Engineer: What surface does this 68-residue minibinder cover on its target, a beta-lactamase from a Thermotogota bacterium?

Target: MRITRHVYLVGSGHFGLSHAFDSSVYVVSCDDQLVMIDTGAGCEPEKIVENIEKENLEIEKLKTVLLTHSHADHSGGAHFFSENFGCDVFVSYLESDLVGTADERLLGLDVAKKSGFYSFDYVFHPCKRVKQLSDGDVVRCGKHVFKAIHVPGHSPGSLCFLIDLPEGRALFSGDTVFYDGVVGLLNIDTCDLSSYRKSIRKLDGLDVDMLFPGHGIFPVSRGQSHIDKAIDAMKRLQIPKNFI

Starting binder: MLELAQGMKKAGYSAEEINEYIDYNIDFIEDVWDDDEIIDALEFVYDNTDDEELKEVIQSLIDYYESR

Folding the sequences together gives this model.
């Protein structure tokens, strides 16, 4: 579905647009290029392709995938899009080996399968065309650039992607910040509240118009006010409002 | 616009929450979606609530977009 002039939502389990295990999957169309942000779980990636084609986007122009982090609901489709469209897959250097090797224990899939979040026959396919990002790195989308902002907390290599579009400044926040200042805390060893509280301050003063989180609804105006709520909640001595 | 409102309903959002989302983002929604697409989403919200005060608000919005 088209959200803005340049931003499309092409996958979501939450909204029933694609497989139930999928995170939100965005496509940004800039001139003659498509950039995809996250990939879903890889269970039915053909549904995401169908959703792209329904918007009259030329999927052959997909050159780049940006992963916010390596959790399987975000990165599980990376193998499919890399293999079928020859696009480059970018992820934090801290999480590139997780996507490249597909070690299910290190991805936390053994626990997720036992708890019923994923079926026991779910397979994460390793992605061979992985490129690494560091804090402040840029990735080109036509005449525009995505800036990677490393915000460790939800995962060690969590990235937000910032881009200035003609319709406004957009932040693709993954699971760092959600609608209404909700945050992404998990009771797992790789989620670190102390790092999260420190790093989320990097999102202060960005003047974000549009916030596109990894799950749920998204503000298409006044996006910074949602980010500011999350920053303020992380300052306090109480547990922030959490997405689960 | 209608597809998003329907998706929100499936995700468990109330008709009030869907209307608040539309209202919060209305200036941007008008920039991307034509009046018929906005009306279709508002009619969907109208049909999914028993709150008479909310129905009156939504009907006023529908009437506005139908008249411009």
């Amino acid at each position: 579905m088209r959200i803005t002039r340049h931003v499309y939502l092409v996958g979501s389990g939450h909204f029933g647009l694609s497989h139930a295990f999928d995170s939100s999957v965005y496509v940004v169309s800039c001139d003659d290029q498509l950039v995809m942000i996250d990939t879903g779980a890889g269970c039915e990636p053909e549904k995401i392709v169908e959703n792209i084609e329904k918007e009259n986007l030329e999927i052959e122009k997909l050159k780049t995938v940006l992963l916010t982090h390596s959790h399987a609901d975000h990165s599980g489709g990376a193998h499919f899009f890399s293999e079928n469209f020859g696009c480059d897959v970018f992820v934090s250097y801290l999480e590139s080996d997780l996507v490249g090797t597909a070690d299910e224990r290190l991805l936390g899939l053994d626990v997720a399968k036992k708890s019923g979040f994923y079926s026991f026959d779910y397979v994460f396919h390793p992605c061979k065309r992985v490129k690494q990002l560091s804090d402040g790195d840029v990735v080109r989308c036509g005449k525009h650039v995505f800036k990677a902002i490393h915000v460790p907390g939800h995962s060690p290599g969590s990235l937000c992607f910032l881009i200035d579009l003609p319709e406004g400044r957009a932040l693709f926040s993954g699971d760092t910040v959600f609608y209404d200042g909700v945050v992404g805390l998990l009771n797992i060893d790789t989620c670190d509240l102390s790092s999260y509280r420190k790093s989320i301050r990097k999102l202060d003063g960005l003047d974000v118009d549009m916030l596109f989180p990894g799950h749920g609804i998204f503000p298409v105006s006044r996006g910074q006010s949602h980010i500011d709520k999350a920053i303020d909640a992380m300052k306090r001595l109480q547990i922030p409002k959490n997405f689960i | 616009m209608l597809e998003l409102a329907q998706g929100m309903k499936k995700a468990g959002y109330s008709a009030e929450e869907i209307n608040e989302y539309i209202d919060y983002n209305i200036d941007f929604i008008e920039d991307v979606w034509d009046d018929d697409e906005i009306i279709d989403a508002l009619e969907f919200v109208y049909d999914n609530t028993d709150d008479e005060e909310l129905k009156e608000v939504i009907q006023s919005l529908i009437d506005y977009y139908e008249s411009r």

Analyst: Mostly loops: the target's N-terminus, a patch around H14 and F15, and the stretch from I217 to R222. The binder's first two helices lie across them. Every structure and outcome here is a computed prediction, not a laboratory measurement.

Engineer: Each step is compared with the reference, the best design so far. Is the G7A variant a stronger or weaker binder than the start?

Analyst: Stronger, by prediction, so it becomes the reference. In helix 1, glycine only grazes target H14 and F15, whereas alanine's methyl rests against F15 and may also steady the helix. Binder Y13 and N25 gain hydrogen bonds to target H14 and S221, respectively.

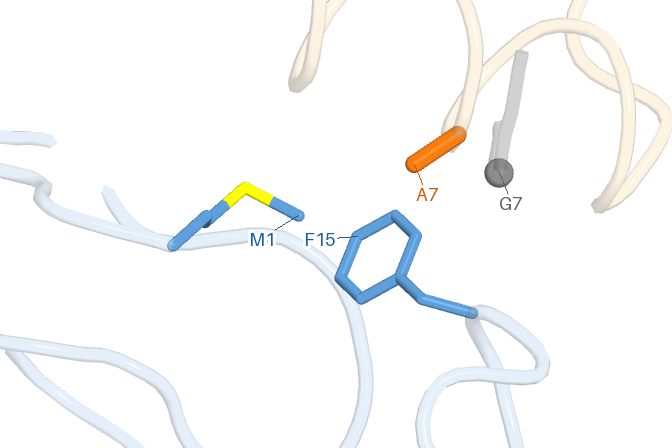
G7A, with the old side chain gray, the new one orange, and target M1 and F15 blue. Dashes in these pictures mark polar contacts in a single prediction; the discussion ignores those that don't recur across predictions.

Engineer: Summarise the binding consequence of F28E.

Analyst: Enhanced binding is predicted, and the substitution stays. This helix 2 position keeps touching target T4 and V220 but leaves M210. Binder D31 gains a salt bridge to target R5, which may outweigh the lost packing.

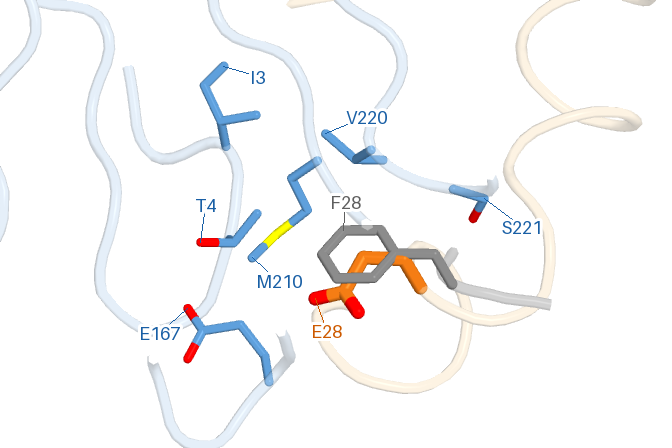
F28E with target I3, T4, E167, M210, V220 and S221.

Engineer: Is the K10Y variant a stronger binder?

Analyst: No, it is predicted to be weaker and is dropped. The helix 1 lysine has no lasting partner, while tyrosine lies against target F15 and G16. However, binder Y13 loses its hydrogen bond to target H14, possibly offsetting that gain.

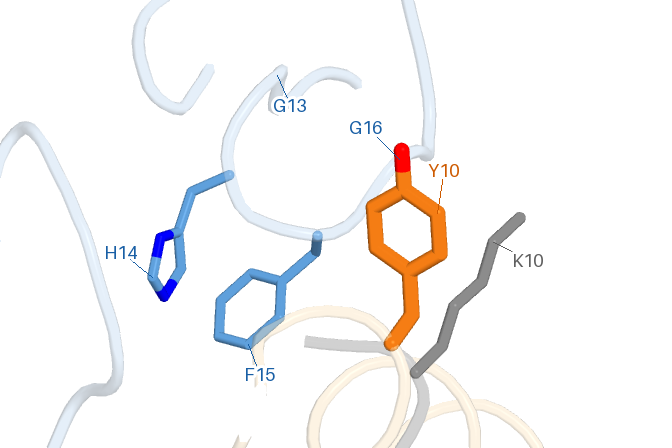
K10Y with target G13, H14, F15 and G16.

Engineer: Is binding enhanced by E3D?

Analyst: No, it is expected to diminish, so E3 stays. This helix 1 glutamate leans on target M1, despite the like charge of target E55 nearby. Aspartate hardly reaches M1, suggesting that length matters.

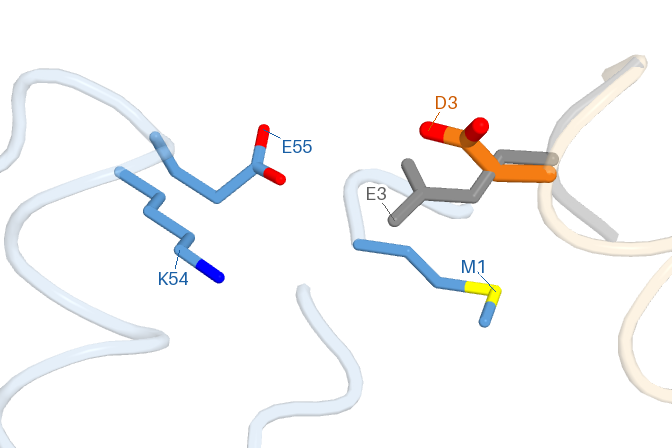
E3D with target M1, K54 and E55.

Engineer: How does Y24H+V32E change affinity?

Analyst: It probably lowers it greatly, with no reliable binding mode predicted. In the reference's helix 2, Y24 lies against target R222 and hydrogen-bonds to R222, S225 and H226, while V32 touches target T4. Either substitution could be responsible, and neither is kept.

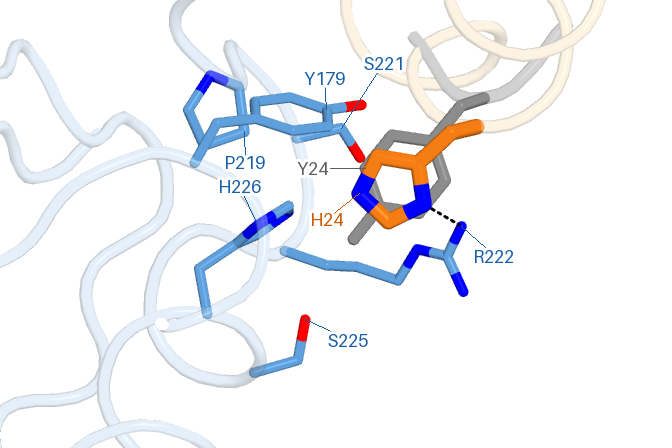
Y24H with target Y179, R222, S225 and H226.

Engineer: Is Y24E+E28F stronger or weaker than the reference?

Analyst: Weaker in the prediction, so the reference stands. Binder E24 hydrogen-bonds to target Y179 and keeps its backbone bond to R222, but lacks tyrosine's bonds to S225 and H226. Restoring F28 undoes an earlier improvement, and binder D31 loses its salt bridge, so both substitutions may contribute.

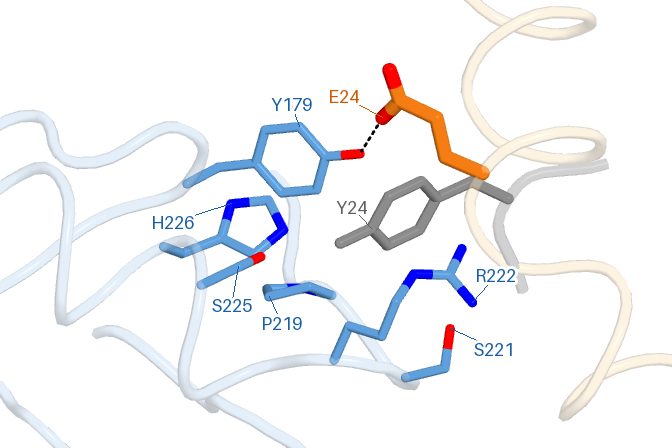
Y24E with target Y179, R222, S225 and H226.

Engineer: Is E3Q+N25S a stronger binder?

Analyst: No, it is modelled as far weaker, without a dependable placement, and is discarded. In helix 2, the reference's N25 hydrogen-bonds to the backbone of target V220 and S221. Serine may be too short for that, but its effect cannot be separated from E3Q's.

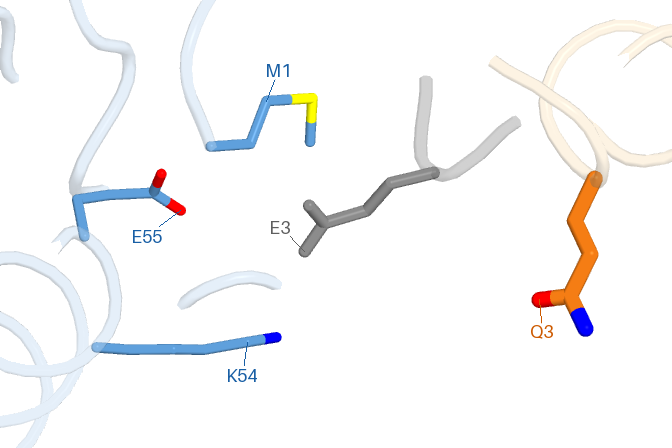
E3Q, overlaid on the earlier design's pose, with target M1, K54 and E55.

Engineer: Summarise what E3Q+M8E does to binding.

Analyst: Greatly reduced binding is predicted, with the pose uncertain, so neither stays. Binder M8, in helix 1, brushes target F15 and I217, greasy neighbours that may suit a charge poorly. Yet E3Q appears in this step and the previous one, and could explain both.

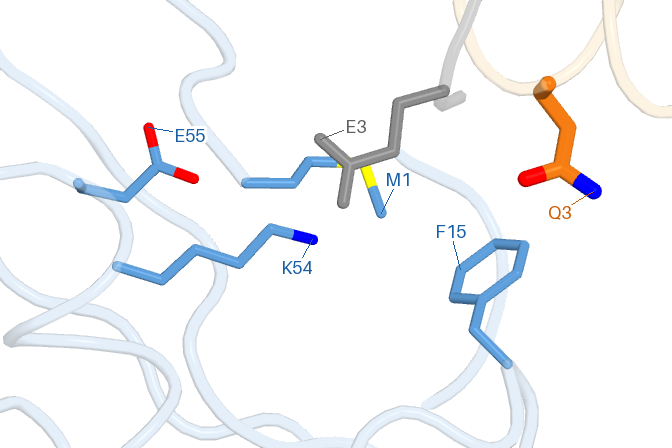
E3Q, overlaid on the earlier design's pose, with target M1, F15, K54 and E55.

Engineer: Is binding enhanced by K10Y+E28T?

Analyst: Yes, predicted binding is enhanced, and both enter the reference. Binder Y10 again meets target F15 and G16. T28 gives up target T4 but hydrogen-bonds to S221 and the V220 backbone. Since K10Y alone is unfavorable, the gain points to threonine, whose short hydroxyl-bearing side chain seems to fit this loop.

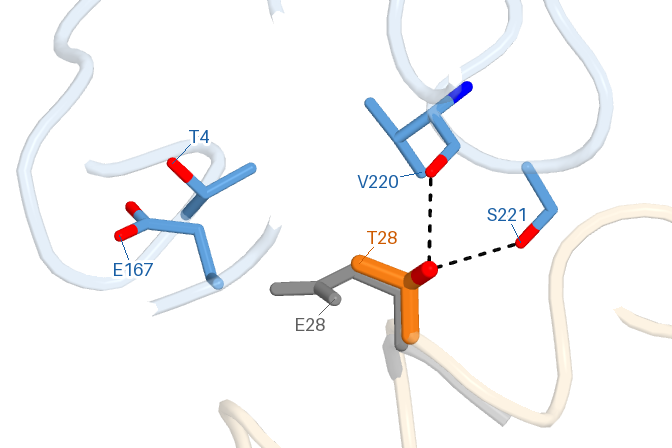
E28T with target T4, E167, V220 and S221.

Engineer: How does A11G change affinity?

Analyst: It probably leaves it unchanged, by prediction, and A11 stays. Alanine's helix 1 packing against target H14 and F15 gives way to a backbone hydrogen bond to H14, which binder Y10 now also touches. These changes may balance.

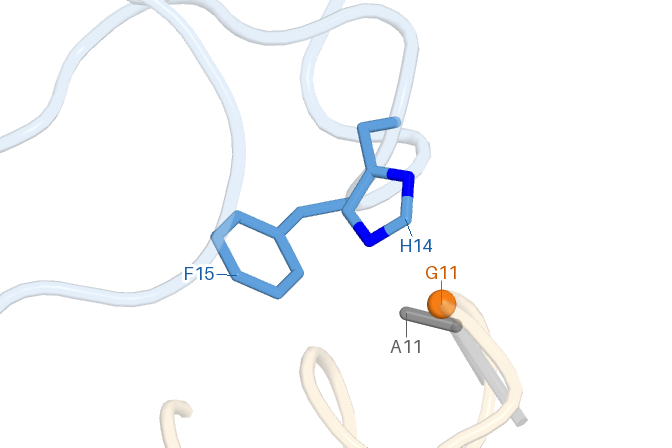
A11G with target H14 and F15.

Engineer: Is Y10E+A11H a stronger or weaker binder?

Analyst: Weaker, as modelled, and it is set aside. Binder H11 hydrogen-bonds to the backbone of target H14 and F15, but E10 holds none of tyrosine's contacts with F15 and G16. Lost packing may outweigh the new bonds, though neither substitution is isolated.

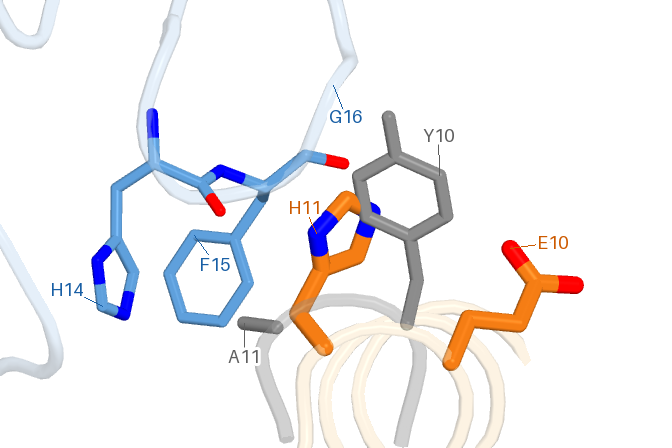
Y10E+A11H with target H14, F15 and G16.

Engineer: Summarise the binding consequence of Y21L.

Analyst: Sharply reduced binding is expected, with no convincing pose, so Y21 remains. This helix 2 tyrosine hydrogen-bonds to the backbone of target F218. Leucine has neither its reach nor its hydroxyl, which suggests that the tyrosine anchors the helix.

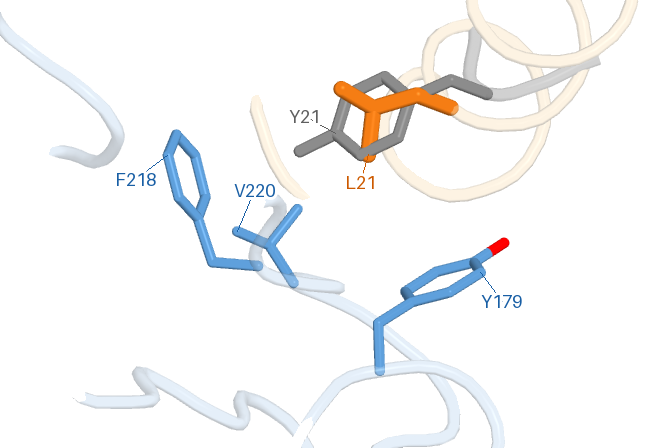
Y21L with target Y179, F218 and V220.

Engineer: Is N25T+W33Y a stronger binder?

Analyst: No, it is predicted to be much weaker and is not kept. T25 still touches target V220 but loses asparagine's bonds to the V220 and S221 backbone, while binder Y24 loses bonds to target R222 and S225. Binder loop position 33 trades packing against target R2 for a bond to its backbone. This pair alone cannot assign the blame.

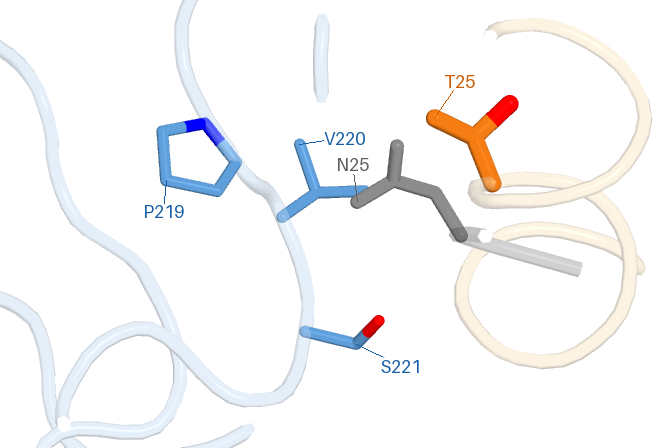
N25T with target P219, V220 and S221.

Engineer: Is binding enhanced by A7W+N25T?

Analyst: No, computed binding is greatly diminished and the placement unresolved, so the reference holds. Tryptophan may crowd target F15 where alanine fits, but N25T is also present and could suffice to explain the loss.

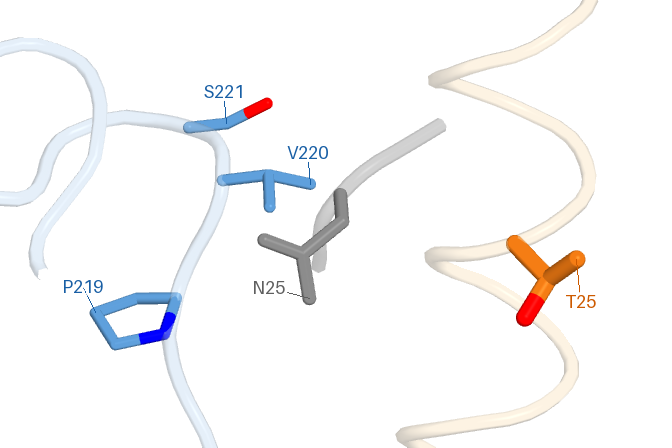
N25T, overlaid on the earlier design's pose, with target P219, V220 and S221.

Engineer: How does Y10L+Y13Q change affinity?

Analyst: It probably lowers it steeply, with no trustworthy pose predicted, and both are dropped. In the reference, Y10 covers target F15 and G16, while loop residue Y13 bonds to target H14 and rests on I217. Losing either ring could matter.

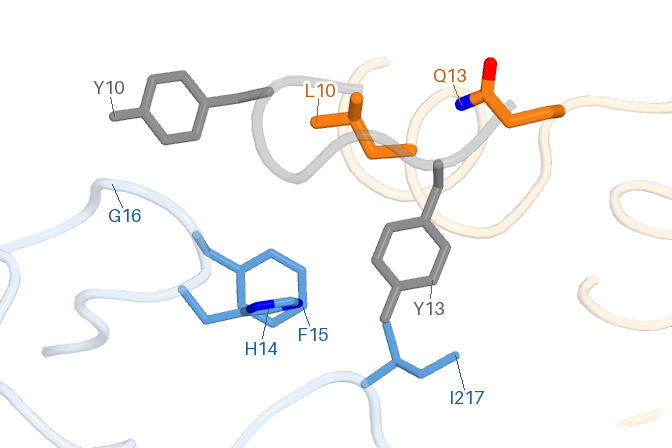
Y10L+Y13Q, overlaid on the earlier design's pose, with target H14, F15, G16 and I217.

Engineer: Is W33Y alone stronger or weaker than the reference?

Analyst: Neither, it is predicted to be about on par, so W33 stays. Tyrosine replaces packing against target R2 with hydrogen bonds to the R2 and I3 backbone. That apparently even trade implicates N25T in the large loss with N25T+W33Y.

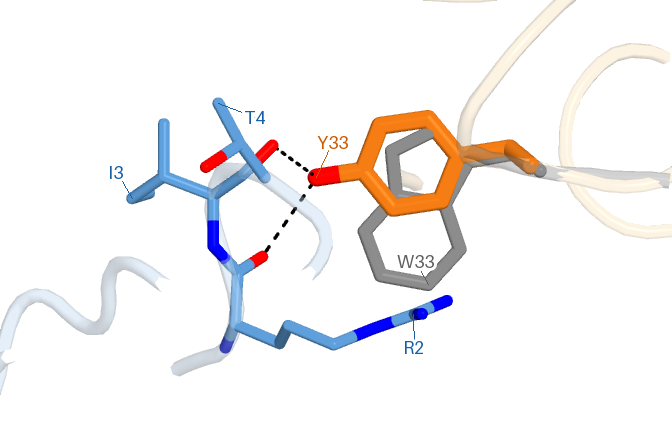
W33Y with target R2, I3 and T4.

Engineer: Summarise the binding consequence of N19F.

Analyst: Enhanced binding is predicted, and F19 is kept. Neither side chain at this helix 2 position contacts the target consistently, so direct contacts do not explain the gain. Elsewhere, binder V32 now touches target R5, and binder W33 bonds to the backbone of target I3.

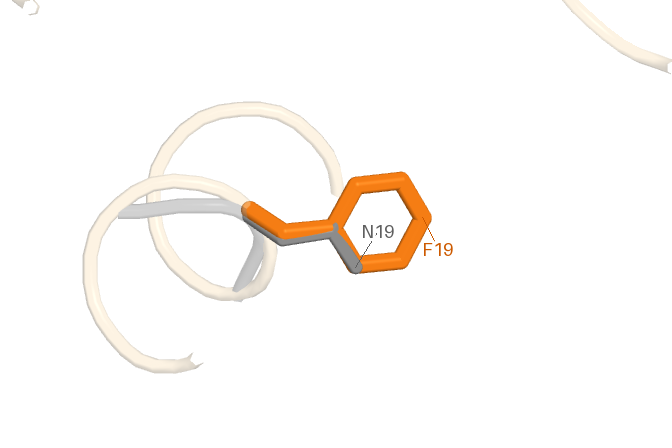
N19F, with no target residue close enough to draw.

Engineer: Which design is best overall?

Analyst: The one carrying G7A+K10Y+N19F+F28T. It is predicted to bind far better than the start, with a confidently modelled interface.

Final binder: MLELAQAMKYAGYSAEEIFEYIDYNIDTIEDVWDDDEIIDALEFVYDNTDDEELKEVIQSLIDYYESR

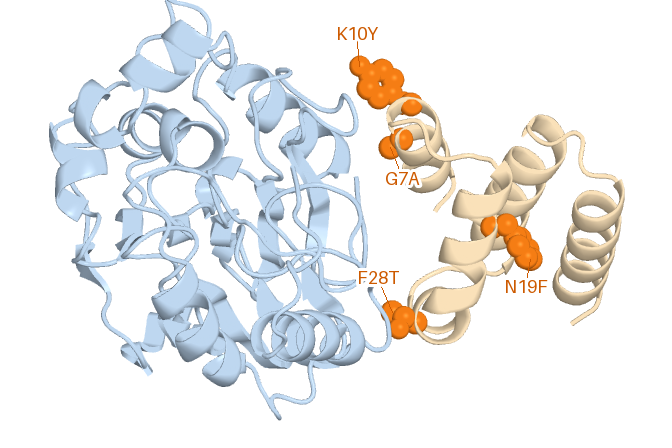
The final complex, with the target pale blue, the binder pale orange, and side chains that differ from the start as orange spheres.

Engineer: What does this target want from a binder?

Analyst: The predictions favor a helix 2 that hydrogen-bonds along the target's F218 to R222 loop, largely to its backbone. That means tyrosine at binder position 21, asparagine at 25, threonine at 28 and probably tyrosine at 24, which changes only in pairs.

In helix 1, they favor alanine at 7 against target F15 and glutamate's reach at 3 toward target M1. Binder position 11 tolerates glycine, 33 accepts tryptophan or tyrosine, and phenylalanine at 19 helps for unclear reasons.

They argue against leucine at 21, threonine at 25 and aspartate at 3. Charge at 8 or 32, bulk at 7 and removing the tyrosines at 10 and 13 are suspect, though only from paired substitutions. Added contact is no guarantee of better predicted binding, as K10Y alone shows, so check which existing bonds a substitution disturbs.